User: How does a binder grip a patch of helix where acidic and basic side chains crowd around small, greasy ones? It needs matching charges at the edges and a snug nonpolar fit between them. The target is a DNA-binding transcriptional regulator of the XRE family, with a helix-turn-helix domain, from Clostridiaceae. The binder is a nanobody. Both are numbered sequentially along the chains shown, not by an antibody scheme.
Target sequence: MTIVAKNENLRAARLRSGMSIRMLSKTAGLSTATVSKIENKKSMPNPSTAKKICEALNSDFDNLFEITESGKGV
Starting nanobody: QVQLVQSGGGLVQAGGSLRLSCAASVRGFRIILMGWYRQAPGKQRELVADIFSDGSKNYADSGKGRFTISRDNAKNTVYLQMNRLKPEDTAVYYCHAVLVGPGLEEAWGQGTQVTVSS

A model of the two together, with the target as the first chain:
Amino acid sequence: MTIVAKNENLRAARLRSGMSIRMLSKTAGLSTATVSKIENKKSMPNPSTAKKICEALNSDFDNLFEITESGKGV
Amino acid sequence: QVQLVQSGGGLVQAGGSLRLSCAASVRGFRIILMGWYRQAPGKQRELVADIFSDGSKNYADSGKGRFTISRDNAKNTVYLQMNRLKPEDTAVYYCHAVLVGPGLEEAWGQGTQVTVSS
């Protein structure tokens, strides 16, 4: 089970929220490196990290992320 | 060049319905996100609903269950169907878009007054 960012949607949501990567990081309680890597698909967030980003951007999970490999029978 | 032209709105009695429309005129740009914001007197502008180009939708709690956002890709038009309107829905409603051209850009419509009388 892998969470992957929808990178254009994430950037658009950040822009419409008026946030730099630094501001999103601060609001979400994450490092700027973490946010930058997730937005550029260089790191895959765990569920907690994805939730923090969604809350900071006032967006639903399926707006910003998708699950590409489903965990069987979890 | 990008223009967002809004239509709809006006005066309606509580319990009524309105449909807002926003047509985007874009050449050389791809629309990622379109949505609706509103601003009541003395309040900050707030998101009402938006829809991404992949069809995923997002609704603010204030209109959830009463408002429906939809998009006609052929016309580059977004709609907001507002049902069971309440006096607290009174505001200026603004269309918004995020677009990709040389970089990311935002565009705003001119604003449409919605007034819900009791």
């Amino acid at each position: 089970m892998t969470i992957v960012a929808k990178n254009e949607n994430l950037r658009a949501a950040r822009l419409r929220s008026g946030m730099s990567i630094r501001m999103l990081s601060k609001t979400a309680g994450l490092s700027t490196a973490t946010v930058s890597k997730i937005e550029n698909k260089k790191s895959m967030p765990n569920p907690s990290t994805a939730k923090k980003i969604c809350e900071a951007l006032n967006s639903d999970f399926d707006n910003l992320f998708e699950i590409t490999e489903s965990g069987k029978g979890v | 060049q990008v223009q967002l032209v809004q239509s709809g709105g006006g005066l309606v009695q509580a319990g009524g319905s309105l449909r807002l429309s926003c047509a985007a005129s874009v050449r050389g740009f791809r629309i990622i996100l379109m949505g609706w914001y509103r601003q009541a007197p003395g309040k900050q502008r707030e998101l009402v609903a938006d829809i991404f180009s992949d069809g995923s939708k997002n609704y603010a709690d204030s209109g959830k269950g009463r408002f429906t956002i939809s998009r006609d890709n052929a016309k580059n038009t977004v709609y907001l169907q507002m049902n069971r309107l309440k006096p607290e829905d009174t505001a200026v409603y603004y269309c918004h878009a995020v677009l990709v051209g040389p970089g990311l850009e935002e565009a705003w419509g001119q604003g449409t007054q919605v007034t819900v009388s009791s």
What holds them together at the outset?

Expert: Everything here, poses and verdicts alike, is a structure model's opinion of the interface, not a laboratory measurement. In the starting pose, binder Arg30 and Asp54 form salt bridges with target Glu8 and Lys6, and binder Asp50 pairs with target Arg16. Between them, binder Ile32, Leu33 and Val98 cover target Ala12, while Leu104 lies against target Arg11. Binder Phe52 rests on target Asn9 and Asn63. This design is the first parent; a mutation is carried forward only if its round beats the parent.

User: Round one combines Arg30→Lys in CDR1, Asp54→Tyr in CDR2 and Val100→Tyr in CDR3. How does it fare?

Expert: Computed binding goes down sharply, and the parent stays. Asp54 had a salt bridge to target Lys6 and a hydrogen bond to target Asn9; Tyr54 has no negative charge to offer that lysine, a likely part of the loss. Arg30→Lys keeps its positive charge, and Val100 hardly met target Glu8. The new pose is too uncertain to read contacts from, so the blame can't be divided.

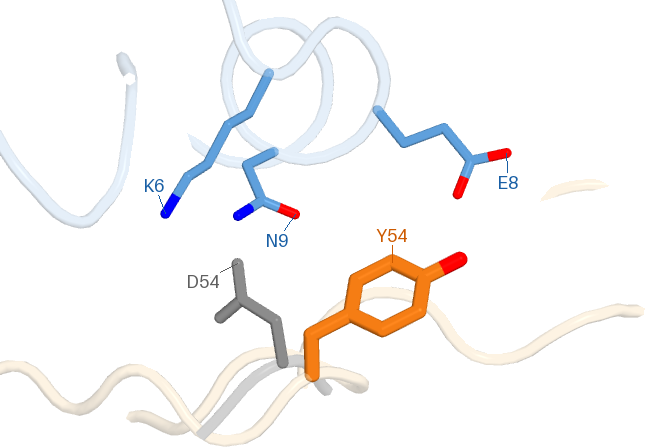
Asp54→Tyr beside target Lys6, Glu8 and Asn9, with the old side chain gray, the new one orange and the target's residues blue. Here and below, any dashes link polar atoms that lie close in one sampled model; the description keeps to bonds found in a majority of the models.

User: Round two takes Phe52→Val and Lys57→Ala, both in CDR2, with Glu106→Ala in CDR3. What happens?

Expert: It falls far behind the parent in the prediction, which stays unchanged. Phe52 packs on target Asn9 and Asn63, and Glu106 on target Leu15. Valine and alanine are smaller, so lost contact surface may contribute. Lys57 bonds to target Asn63 through its backbone, which alanine also has. The variant's placement isn't trustworthy enough to say more.

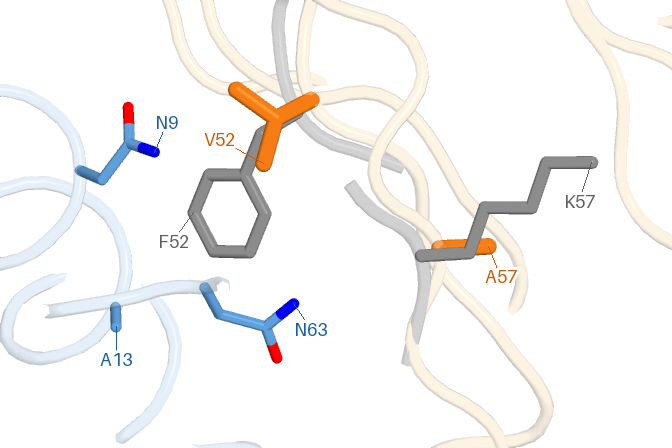
Phe52→Val and Lys57→Ala, laid onto the earlier design's pose, near target Asn9, Ala13 and Asn63.

User: Round three tries Phe52→Tyr and Lys57→Ala in CDR2, plus Val98→Leu in CDR3. Does an aromatic ring at 52 change the result?

Expert: This trio also scores far below the parent, which remains. Tyr52 keeps the ring but adds a polar hydroxyl, and Leu98 is a bulkier stand-in for the valine on target Ala12. Either might fit less well, but without a dependable pose the contacts don't explain the drop.

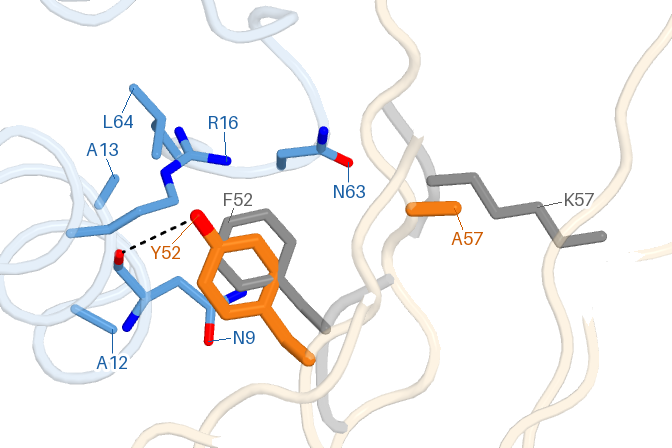
Phe52→Tyr and Lys57→Ala near target Asn9, Ala12, Ala13, Arg16, Asn63 and Leu64.

User: Round four pairs Leu33→Gln in CDR1 with Asp54→Glu and Ser56→Asn in CDR2. What is the verdict?

Expert: The combination is predicted to weaken binding greatly, so the parent holds. Leu33 covers target Ala12 and Arg16, and putting a polar glutamine against that alanine is a plausible cost. Glu54 keeps the charge facing target Lys6, and Asn56 can still hydrogen bond, as Ser56 does with target Asn63. No reliable contacts emerge to separate the three.

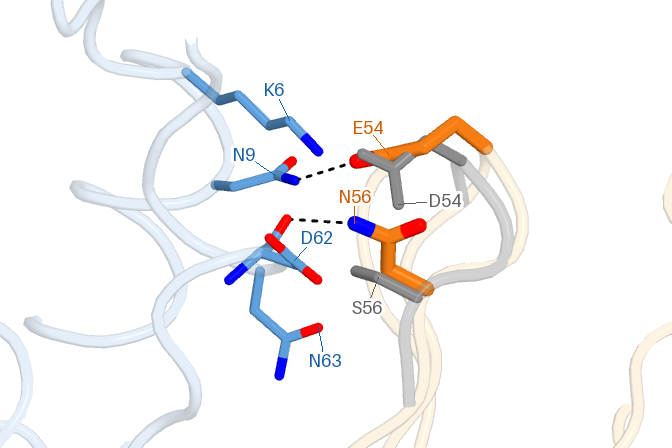
Ser56→Asn and Asp54→Glu near target Lys6, Asn9, Asp62 and Asn63.

User: Round five brings Phe52→Leu and Lys57→Arg in CDR2, and His96→Phe in CDR3. How does this one come out?

Expert: Far behind in the prediction; the parent is kept. Leu52 is greasy but lacks the aromatic ring that sat on target Asn9 and Asn63, which may matter. Arg57 preserves the positive charge, while Phe96 replaces a polar ring that packed on target Arg16. The model can't settle on a pose, so the shares stay unknown.

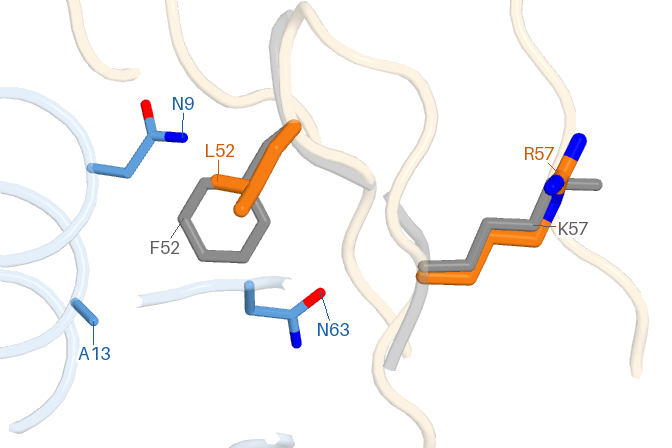
Phe52→Leu and Lys57→Arg near target Asn9, Ala13 and Asn63.

User: Round six has Ser56→Met and Asn58→Lys in CDR2, with Glu105→Met in CDR3. Where does it land?

Expert: It scores below the parent, clearly though not drastically, and isn't adopted. Methionine can't replace the side-chain hydrogen bond from Ser56 to target Asn63, one likely cost. Binder Asn58 had bonded to the backbone of target Asn58, and Glu105 only grazed target Leu15. What Lys58 and Met105 do instead can't be read with confidence.

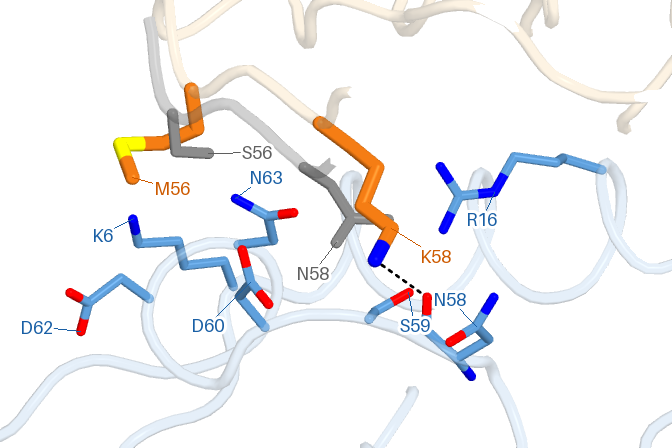
Asn58→Lys and Ser56→Met near target Lys6, Arg16, Asn58, Ser59, Asp60, Asp62 and Asn63.

User: Round seven is a single mutation in CDR3, Leu104→Trp. What does the larger side chain do?

Expert: It is predicted to strengthen binding, and Trp104 joins the parent. Leucine packed only on target Arg11; tryptophan covers Arg11 plus target Glu8, Ala12 and Leu15. Since nothing else changes, the gain belongs to this mutation, probably because a broad aromatic surface spans more of the helix.

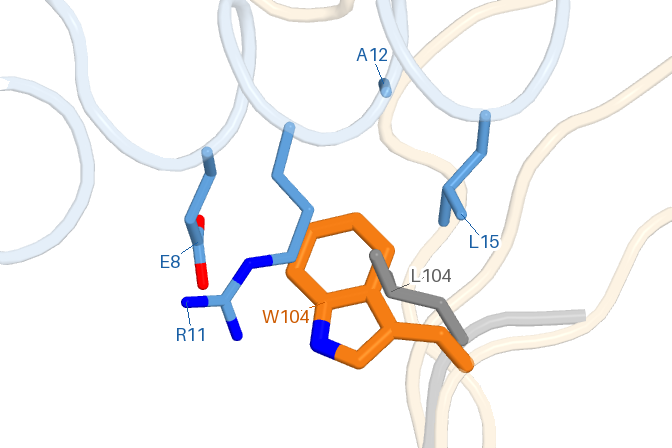
Leu104→Trp near target Glu8, Arg11, Ala12 and Leu15.

User: Round eight starts from that parent and adds Ile32→Lys in CDR1, Asp54→Glu in CDR2 and Val98→Trp in CDR3. The outcome?

Expert: Computed binding drops a long way, and the parent stands. Ile32 and Val98 both pack on target Ala12, Ile32 also touching target Glu8. Lysine could in principle answer that glutamate, but it puts a charge where a greasy side chain sat, and Trp98 is much bulkier than valine. Either may hurt; the pose is too doubtful to tell.

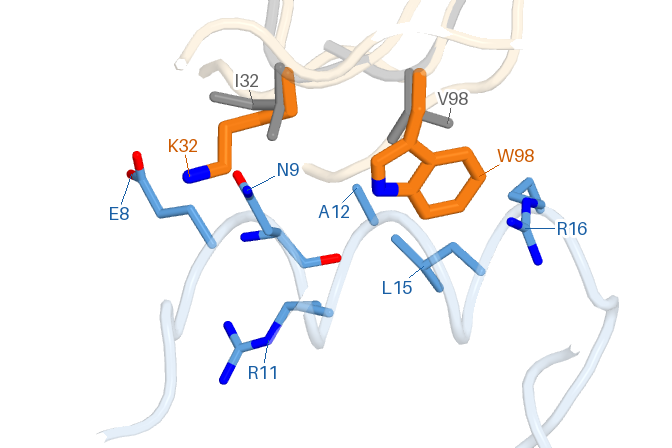
Ile32→Lys and Val98→Trp, laid onto the earlier design's pose, near target Glu8, Asn9, Arg11, Ala12, Leu15 and Arg16.

User: Round nine changes only Val98→Ile in CDR3. Does one more carbon matter?

Expert: The prediction is essentially level, so the parent keeps Val98. Isoleucine stays on target Ala12 and also reaches target Leu15 and Arg16, yet that added contact earns no visible advantage. It seems tolerated, as one greasy side chain for another.

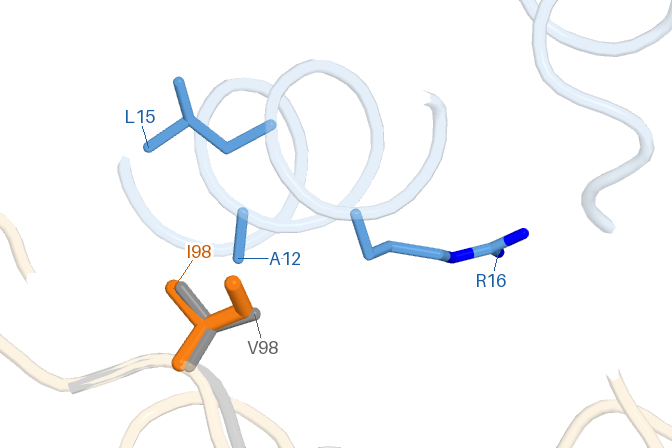
Val98→Ile near target Ala12, Leu15 and Arg16.

User: Round ten joins Arg30→Ser in CDR1 with Val100→Ile and Trp104→Leu in CDR3. How does it compare?

Expert: It comes out far behind, and the parent is unchanged. Ser30 has no charge, so the salt bridge to target Glu8 disappears. Leu104 keeps target Arg11 and Leu15 but gives up Glu8 and Ala12. Ile100 now packs on Glu8, which evidently doesn't compensate. The lost charge pair and smaller side chain both fit the result, in unknown proportion.

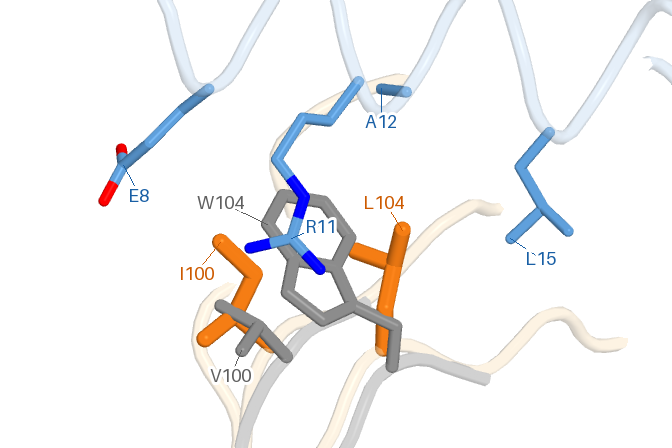
Trp104→Leu and Val100→Ile near target Glu8, Arg11, Ala12 and Leu15.

User: Round eleven stays in CDR3 with His96→Gly, Val98→Ile and Glu106→Gln. What does the model say?

Expert: Computed binding goes up, and all three mutations enter the parent. Gly96 abandons the contact with target Arg16, Ile98 spreads over target Ala12, Leu15 and Arg16, and Gln106 only skims Leu15 and Arg16. Since Val98→Ile alone was neutral, the gain probably needs His96→Gly, Glu106→Gln or the combination. The contacts don't show which.

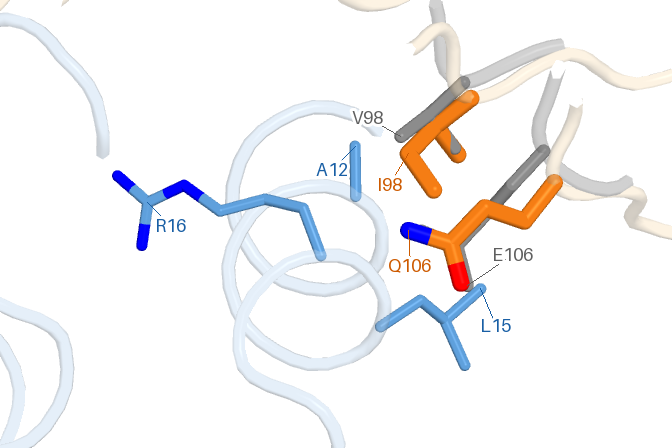
Val98→Ile and Glu106→Gln near target Ala12, Leu15 and Arg16.

User: Round twelve has Ile98→Asp, Val100→Phe and Trp104→Leu, again in CDR3. And the result?

Expert: It scores far below the parent, which is retained. Asp98 places a charge where isoleucine packed on target Ala12 and Leu15, a poor match for those greasy neighbors. Leu104 also surrenders tryptophan's breadth. With no settled pose, their shares and that of Phe100 remain open.

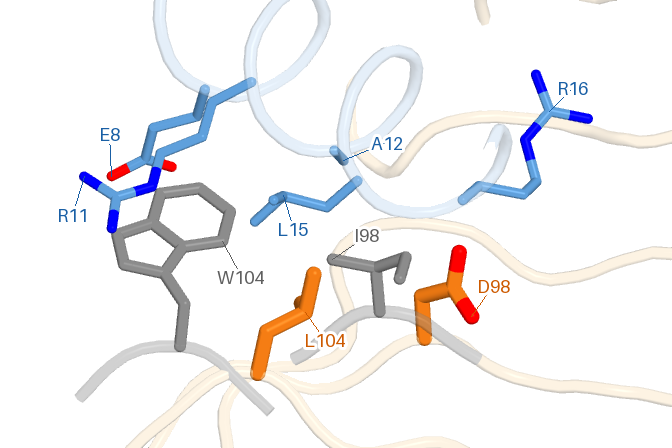
Trp104→Leu and Ile98→Asp near target Glu8, Arg11, Ala12, Leu15 and Arg16.

User: Round thirteen sets Ser56→Thr and Asn58→Arg in CDR2 alongside Val100→Lys in CDR3. What changes?

Expert: The trio is predicted to strengthen binding and becomes part of the parent. Thr56 keeps the hydrogen bond to target Asn63. Arg58 bonds to target Ser59 and the backbone of target Leu57, and packs on Ser59 and Asn63; its long, polar side chain may explain some of the gain. Lys100 still only grazes target Glu8. Elsewhere, binder Tyr37 takes up target Arg16 as Asp50 loses its salt bridge there.

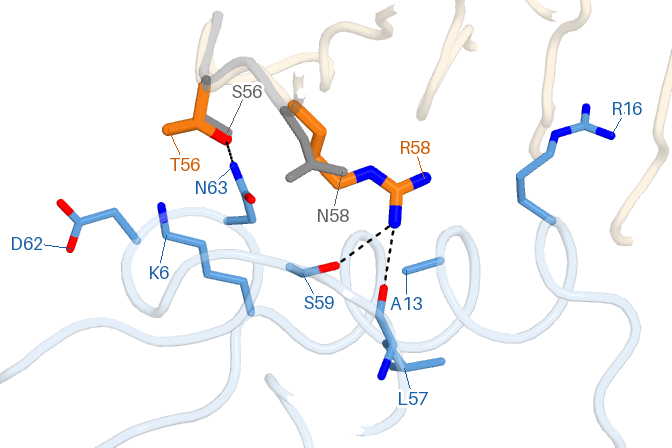
Asn58→Arg and Ser56→Thr near target Lys6, Ala13, Arg16, Leu57, Ser59, Asp62 and Asn63.

User: Round fourteen is Ala97→Pro alone, in CDR3. How does the loop take it?

Expert: Badly: computed binding goes down by a wide margin, and the parent keeps Ala97. Alanine's backbone hydrogen bonds to target Arg16, and that contact vanishes, along with the hydrogen bonds from binder Tyr37 and Gln106 to the same arginine. Proline's rigid ring probably disturbs the loop. Here one mutation carries the whole loss.

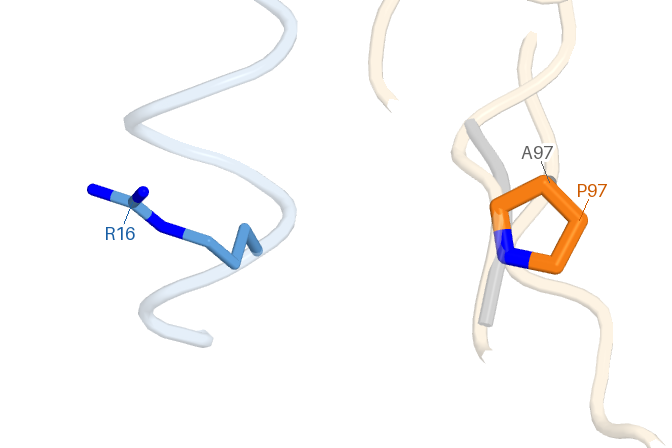
Ala97→Pro near target Arg16.

User: Round fifteen takes Phe52→Trp and Arg58→Asn in CDR2, with Ile98→Asn in CDR3. Where does it finish?

Expert: Far behind the parent, which stays. Trp52 keeps every contact of Phe52 and adds target Leu64, so lost packing there isn't the explanation. Asn58 gives up target Leu57, Ser59 and Asn63, and polar Asn98 leaves target Ala12 and Leu15, keeping only Arg16. Those losses are the likelier causes, though the round can't rank them.

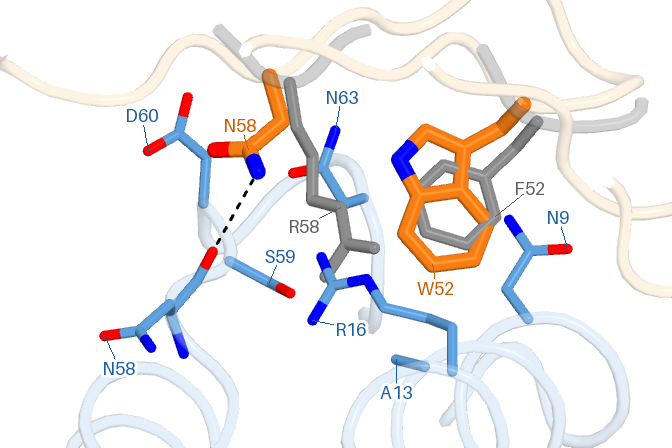
Phe52→Trp and Arg58→Asn near target Asn9, Ala13, Arg16, Asn58, Ser59, Asp60 and Asn63.

User: Round sixteen combines Arg30→Leu in CDR1, Asp54→Glu in CDR2 and Ala97→Asn in CDR3. What is predicted?

Expert: A large drop, so the parent survives intact. Glu54 holds both the salt bridge to target Lys6 and the hydrogen bond to target Asn9. Leu30, being uncharged, loses the salt bridge to target Glu8, and Asn97 barely meets target Arg16. Lys100 now pairs with Glu8, but that doesn't rescue the design. The losses at 30 and 97 look more telling than the change at 54.

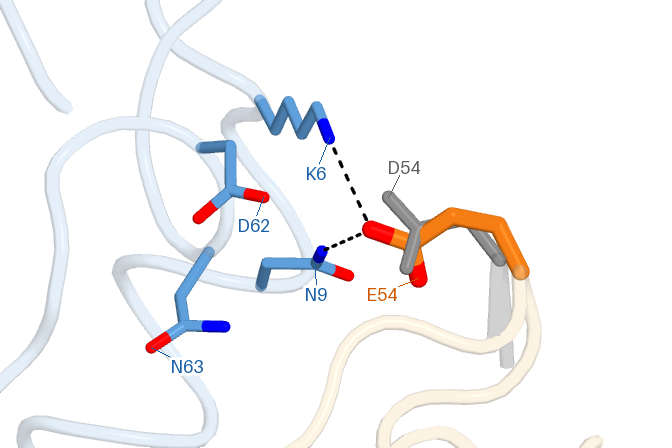
Asp54→Glu near target Lys6, Asn9, Asp62 and Asn63.

User: Which design stands at the end?

Expert: The round-thirteen parent, which the prediction places far above the start, with a confidently modelled interface.
Final nanobody: QVQLVQSGGGLVQAGGSLRLSCAASVRGFRIILMGWYRQAPGKQRELVADIFSDGTKRYADSGKGRFTISRDNAKNTVYLQMNRLKPEDTAVYYCGAILKGPGWEQAWGQGTQVTVSS

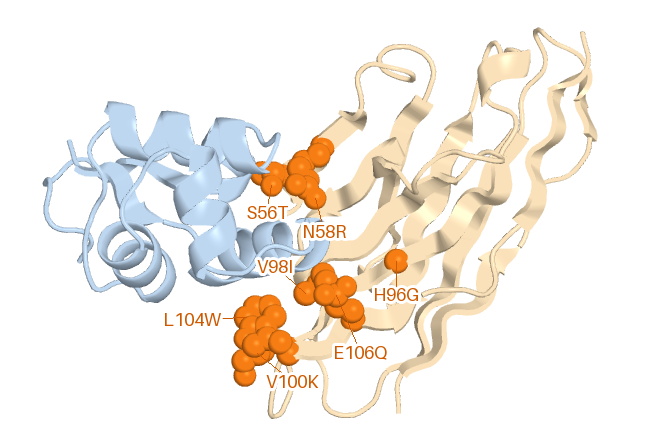
The whole final complex, target pale blue and binder pale orange, with the side chains that differ from the start as orange spheres.

User: So what does this target want from a binder?

Expert: The predictions favor a greasy center with charged and polar edges. The clearest lesson is at 104, where a broad aromatic, tryptophan, beats leucine on its own. At 98, valine and isoleucine serve equally against target Ala12; Asp, Asn, Leu and Trp appear only in losing combinations. Greasy Ile32 and Leu33 look worth keeping, as does Phe52, though their replacements were never tested alone.

At the edges, Arg30 suits target Glu8 and an acid at 54 suits target Lys6, with aspartate the safer choice. Small hydroxyl side chains at 56 keep the bond to target Asn63, and Arg58 reaches the neighboring loop, but its credit is shared with Thr56 and Lys100. Gly96 and Gln106 likewise arrive in a winning group, without individual proof.

Above all, avoid proline at 97, where the backbone meets target Arg16. Be wary, too, of placing polar or charged side chains against target Ala12 and Leu15, or of trading away Arg30's charge.